A protein face built from beta strands poses an awkward chemical problem: oily and aromatic side chains lie among charged ones, and a binder has to cover the first kind without stranding the second away from water. Here that face belongs to the proteinase inhibitor I42 chagasin domain-containing protein from Cloacibacillus, and the binder is a nanobody.

Target sequence, possibly one domain of the protein: MYRFIVALCALTLLFSAGRAQAERRHAMVMPFPVTEATDIRYLEAETFLNDDFEISLAANPSTGYTWIDYDGLPTAISFVSRTYDPPAAAMPGAEGRERLRYHANATGHNHIILKYARPWEGKPAAYAVCCVYVKLPSQL

Starting nanobody: EVQLVESGGGLVQPGRSLTLSCAASGFDENMYGPGWYRQAPGKQRELVAAIFHEVTIVADSVKGRFTISRDNAKNSIYLQMNSLRPEDTALYYCAALDYNSPPAYWGQGTQVTVSS

All structures and binding outcomes here are computed predictions, and none comes from an assay. Residues are numbered sequentially along each chain, not by an antibody scheme. Each round makes one or more swaps in the parent, the best design so far.

## Round 1

Should Y32L+Y99V be considered a gain-of-binding variant?

No, predicted binding is about the same. The swaps trade tyrosines in the binder's CDR1 and CDR3 loops for smaller aliphatic side chains. Neither design has a reliable pose, so contacts cannot explain the result. The start remains the parent.

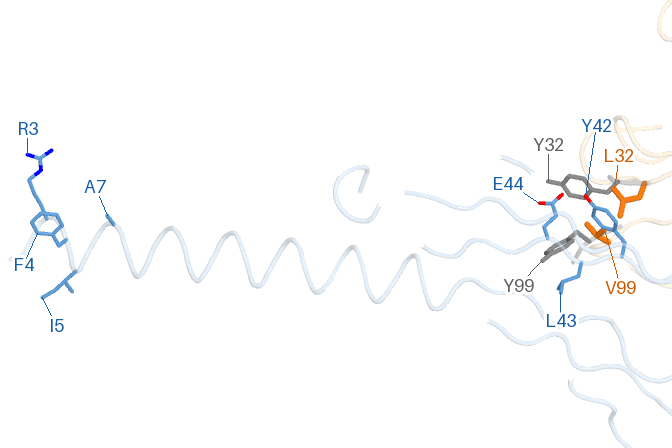
Y32L+Y99V, with old side chains in gray, new ones in orange and target residues, including Tyr42, Leu43 and Glu44, in blue. Only one of the repeated predictions is pictured each time, with dashes for its possible hydrogen bonds; the discussion ignores those that don't recur across predictions.

## Round 2

Suppose V55T were introduced into the binder. What would happen to its binding?

It would probably weaken, by the prediction. Threonine keeps valine's branched shape at this CDR2 position but replaces a methyl with a hydroxyl. With the pose still uncertain, the cause is unclear, and the swap is dropped.

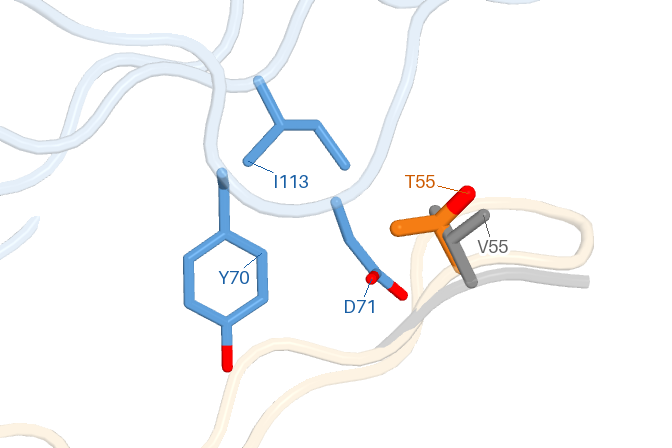
V55T near target Tyr70, Asp71 and Ile113, with the old binder laid onto the new pose.

## Round 3

Would E54G+V55Y make the binder better?

Probably not; it looks worse in the model. CDR2 loses a negative charge and gains a flexible glycine beside a large ring. There is again no dependable pose, and neither swap can be blamed alone. The parent stays.

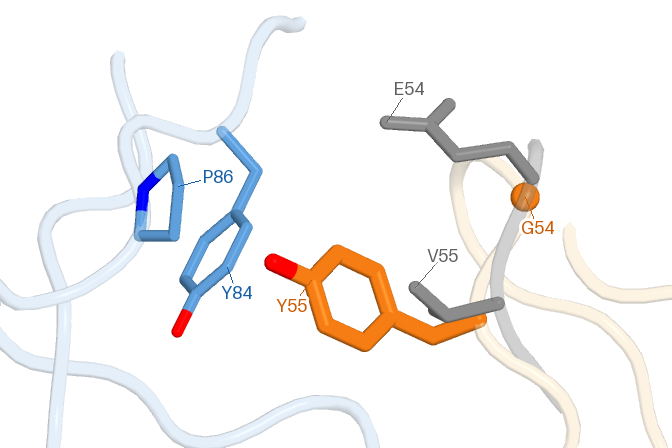
E54G+V55Y near target Tyr84 and Pro86, with the old binder superimposed on the new pose.

## Round 4

Does P34Y+D98G count as a gain-of-binding variant?

Yes, the predicted gain is large, and this becomes the parent. The nanobody now settles into a well-defined pose, although its Tyr34 in CDR1 makes no lasting target contact and its Gly98 in CDR3 only grazes target Tyr42.

Direct contacts therefore explain little. Replacing proline may steady the binder's fold, and removing aspartate may let CDR3 approach without burying a charge, but this round cannot separate the two.

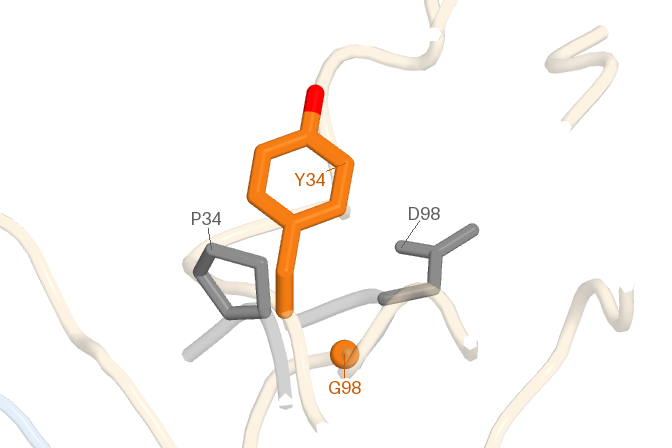
P34Y+D98G, with no target residue close enough to be drawn.

## Round 5

Suppose the parent acquired I57V. How would binding respond?

It is predicted to improve, and the swap is carried forward. In CDR2, Ile57 lies against target Ile40, Tyr70, Ile113, Tyr127 and Val129. Valine, one carbon smaller, keeps all but Val129, while binder Asp60 gains a backbone hydrogen bond to target Tyr127. The shorter side chain may let this stretch of the binder seat more comfortably on the hydrophobic patch.

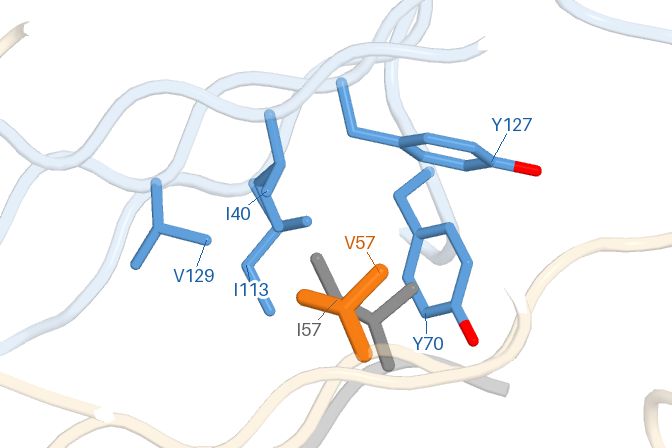
I57V among target Ile40, Tyr70, Ile113, Tyr127 and Val129.

## Round 6

Would F52D improve the binder?

Probably not; it is predicted to be far worse. The parent's Phe52, in CDR2, rests on target Ile40, Tyr42 and Val129, whereas the aspartate variant cannot be placed with confidence. A carboxylate presumably pays to shed water there and offers none of the ring's nonpolar surface. Phe52 stays.

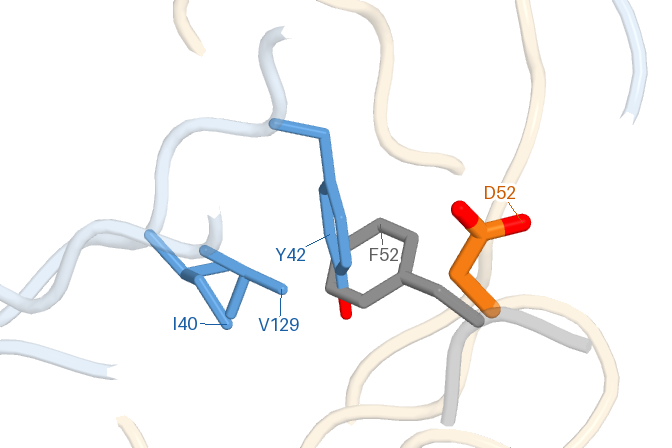
F52D beside target Ile40, Tyr42 and Val129.

## Round 7

Should Y99R+N100D be called a gain-of-binding variant?

No, computed binding falls sharply. In the parent's CDR3, Tyr99 contacts target Tyr42, Leu43 and Glu44 and hydrogen-bonds to the Glu44 backbone. Binder Asn100 touches target Pro31 and Leu43 and pairs backbones with Tyr42.

The variant docks differently. Its Arg99 forms a salt bridge with target Asp71 and hydrogen bonds with Gly72 and His111, while its Asp100 meets target Pro74 and Thr75. These new bonds apparently do not repay the loss of the old arrangement, and the parent stands.

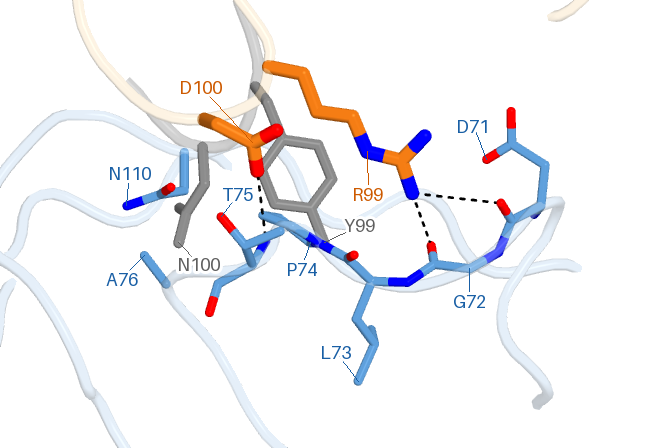
Y99R+N100D near target Asp71, Gly72, Pro74 and Thr75, with the old binder laid onto the new pose.

## Round 8

Suppose Y34P+F52L+Y99V were introduced. What would happen to binding?

It is expected to weaken greatly, so the parent is kept. Binder position 34 has no steady target contact either way, Leu52 keeps the partners of Phe52, and Val99 loses target Leu43 and the hydrogen bond to Glu44. Among other rearrangements, binder Asp60 lets go of target Pro124 and Tyr127. Either the two lost rings at the interface or the returning proline could be responsible.

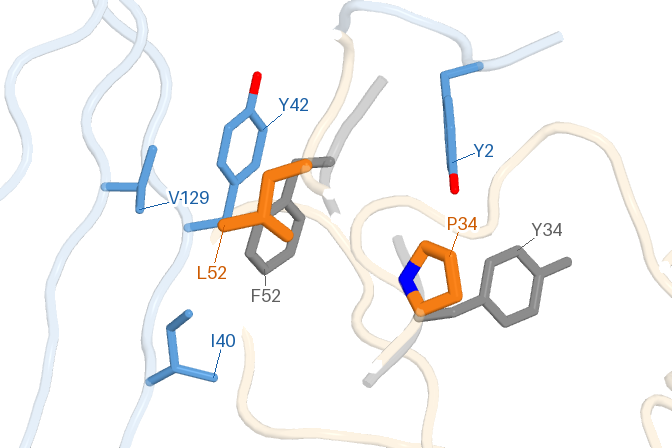
Y34P+F52L with target Tyr2, Ile40, Tyr42 and Val129.

## Round 9

Would Y32I+V55Y+N100D make the binder better?

Probably, yes: predicted binding improves, and all three swaps enter the parent. Binder Ile32 keeps the contact with target Tyr42, and Tyr55 keeps target His111 but leaves Ile113. Binder Asp100 gives up the asparagine's contacts and only brushes target Arg41.

The pose shifts, so framework Tyr37 now meets target Ala37 and Thr38 and hydrogen-bonds to the latter's backbone. Meanwhile binder Asp60 loses target Pro124 and Tyr127, and Tyr99 loses target Leu43. The gain may come from this reseating, though no single swap can be credited.

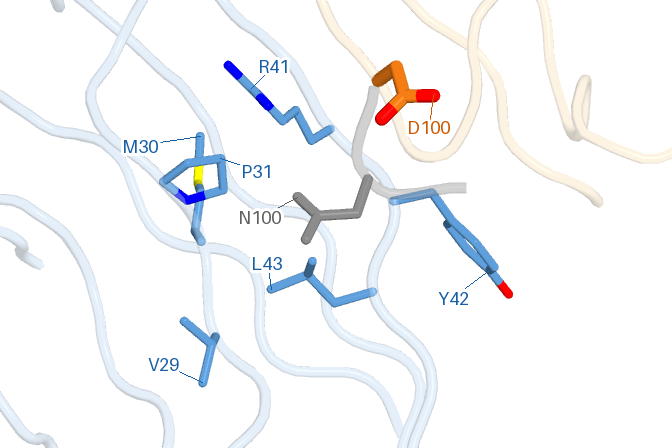
N100D near target Pro31, Arg41, Tyr42 and Leu43.

## Round 10

Is G98I a gain-of-binding variant?

No, it shows a large predicted loss. The parent's Gly98 makes a backbone-to-backbone hydrogen bond with target Tyr42, while isoleucine holds no steady contact. Binder Tyr99 also loses target Glu44, and binder Leu47 loses target Ile40. A branched side chain probably prevents the close approach or backbone shape that glycine allows. Gly98 stays.

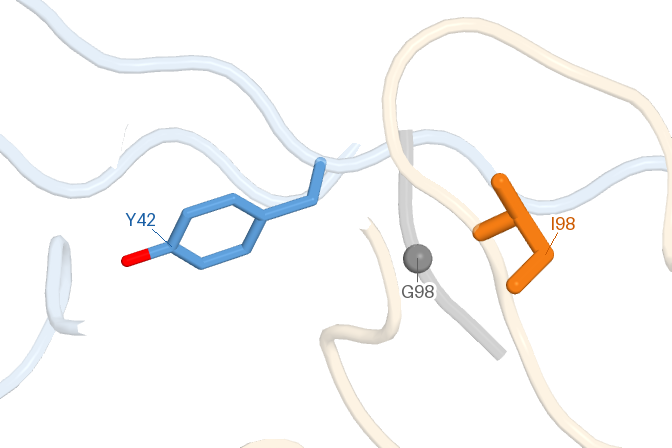
G98I beside target Tyr42.

## Round 11

Suppose the binder carried L97Y. How would its binding change?

It would weaken greatly, according to the model. Both residues at this CDR3 position touch target Ile40, but with tyrosine the pose shifts and binder Tyr37 loses its hold on target Ala37 and Thr38. The larger ring seems to lever the framework away from that loop. Leu97 is retained.

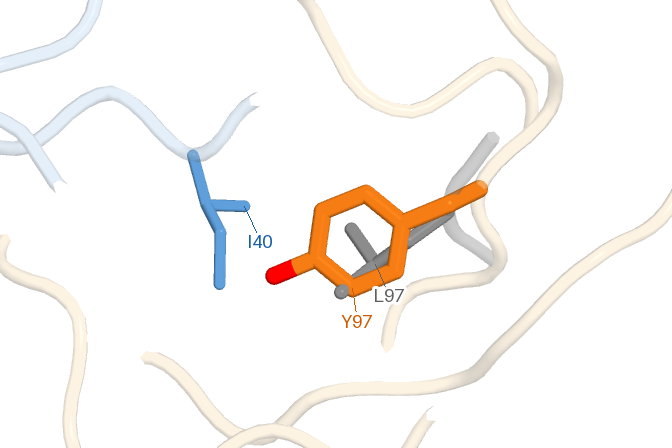
L97Y beside target Ile40, with the old binder superimposed on the new pose.

## Round 12

Would Y55H+S101G give a better binder?

Probably not; the prediction is far worse, and the parent stands. Binder His55 keeps target His111, adds a hydrogen bond to it and reaches Cys131. In CDR3, however, Ser101 hydrogen-bonds to target Asp39 and leans on Arg41, and glycine only skims that stretch.

The backbone bond to target Tyr42 also slips from binder Gly98 to Tyr99, and hydrogen bonds to target Thr38 and Glu44 disappear. Serine may help hold CDR3 in register, but neither swap is tested alone.

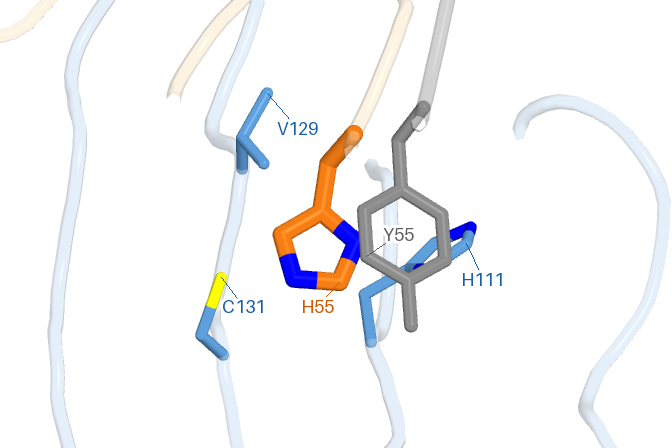
Y55H beside target His111, Val129 and Cys131.

## Round 13

Should F52N+G98D+Y99V be considered a gain-of-binding variant?

No, modelled binding drops steeply, and no trustworthy pose remains. The swaps remove the ring over target Ile40, Tyr42 and Val129, the glycine paired with target Tyr42, and the tyrosine bonded to target Glu44. Rounds 6 and 10 make the first two plausible causes, though their shares are unknown. The parent is unchanged.

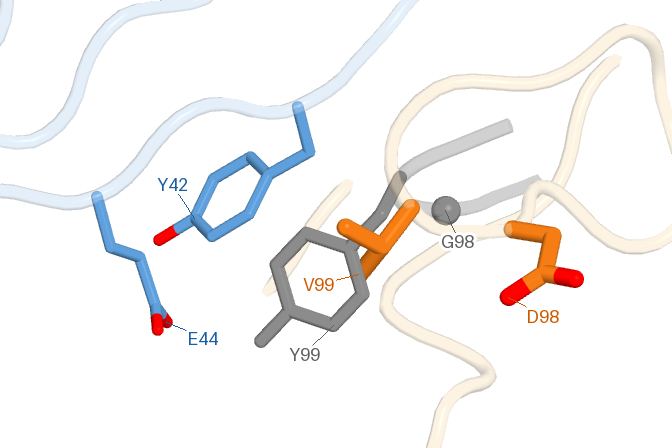
G98D+Y99V near target Tyr42 and Glu44, with the variant laid onto the earlier design's pose.

## Round 14

Suppose V57Y+Y99A were introduced. What would become of binding?

It is predicted to weaken, and neither swap is kept. The binder adopts another pose: position 57 leaves the patch around target Ile40 for Thr63, Gly64 and Trp120, and position 99 trades target Tyr42 and Glu44 for a backbone hydrogen bond to Lys115. Tyrosine may be too large where valine already outdoes isoleucine, although losing the binder's Tyr99 could matter too.

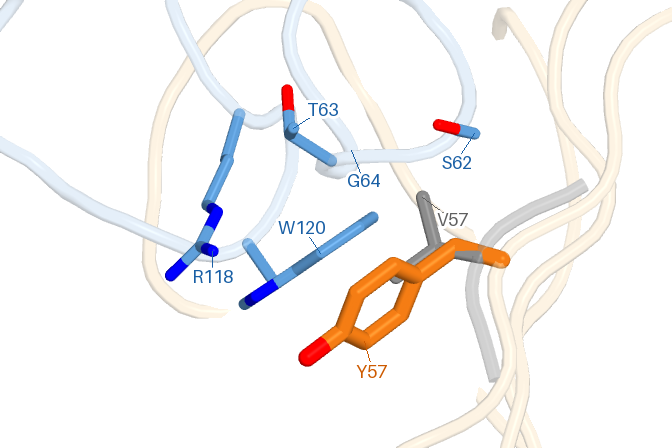
V57Y near target Thr63, Gly64 and Trp120, with the old binder laid onto the new pose.

## Round 15

Would I32L+F52L make the binder better?

Probably not; it looks far worse in the model, so the parent stays. Both leucines keep their predecessors' partners, and binder Tyr55 gains target Cys131, but binder Tyr37 loses target Ala37 and Thr38. Leu52 also features in the loss of round 8, which suggests, without isolating it, that leucine can touch the same residues as a flat ring yet fit them less well.

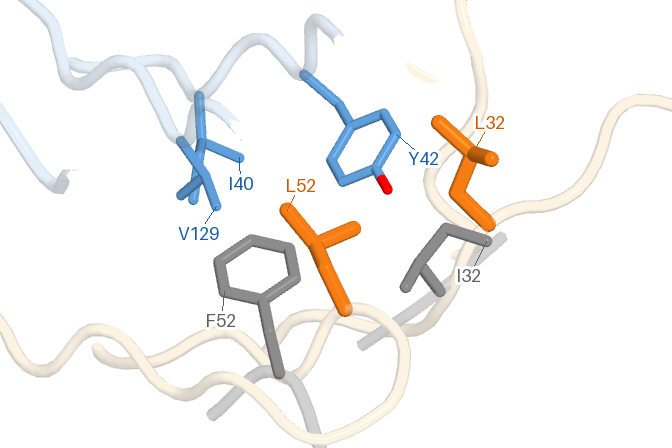
I32L+F52L with target Ile40, Tyr42 and Val129.

## Round 16

Does F52G+Y55W qualify as a gain-of-binding variant?

No, it is predicted to lose binding, and the parent is kept. Binder Gly52 makes no lasting contact, but Trp55 spans target His111 and the vacated Ile40, Tyr42 and Val129. The pose shifts, parting binder Tyr37 from target Thr38 and binder Arg45 from target Ala37. The indole may partly stand in for the missing ring, which would explain why this loss is milder than the others involving Phe52.

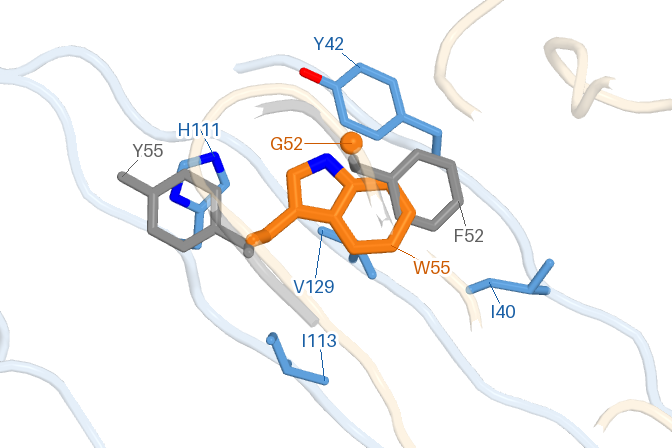
F52G+Y55W with target Ile40, Tyr42, His111, Ile113 and Val129.

## What this target wants

The best design is that of round 9, predicted to bind far better than the start. It carries Y32I+P34Y+V55Y+I57V+D98G+N100D.

Final nanobody: EVQLVESGGGLVQPGRSLTLSCAASGFDENMIGYGWYRQAPGKQRELVAAIFHEYTVVADSVKGRFTISRDNAKNSIYLQMNSLRPEDTALYYCAALGYDSPPAYWGQGTQVTVSS

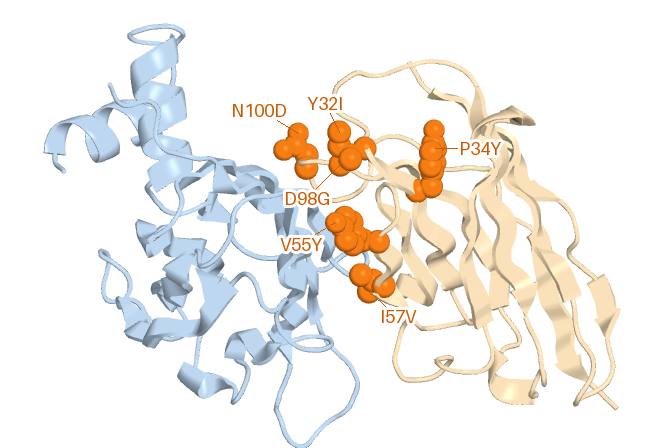
The whole final complex, with the target in pale blue, the binder in pale orange and side chains that differ from the start as orange spheres.

The predictions favor closely fitted hydrophobic cover around target Ile40: an aromatic ring at binder position 52, a compact valine at 57 and leucine rather than tyrosine at 97. Along the target strand from Asp39 to Glu44, they favor a glycine at binder position 98 for backbone pairing, with Tyr99 and Ser101 supplying hydrogen bonds. The support for those last two, as for the binder's Ile32, Tyr34, Tyr55 and Asp100, comes only from combined swaps.

The framework also carries part of the modelled interface. Binder Tyr37, Arg45 and Leu47 hold the target loop at Ala37 and Thr38, while binder Glu46 and Asp60 form salt bridges with target Lys123 and Lys115, respectively.

The predictions argue against a charge or the loss of the ring at binder position 52, added bulk at 57, 97 or 98, and swaps that preserve their own contacts while pulling the framework off the target loop.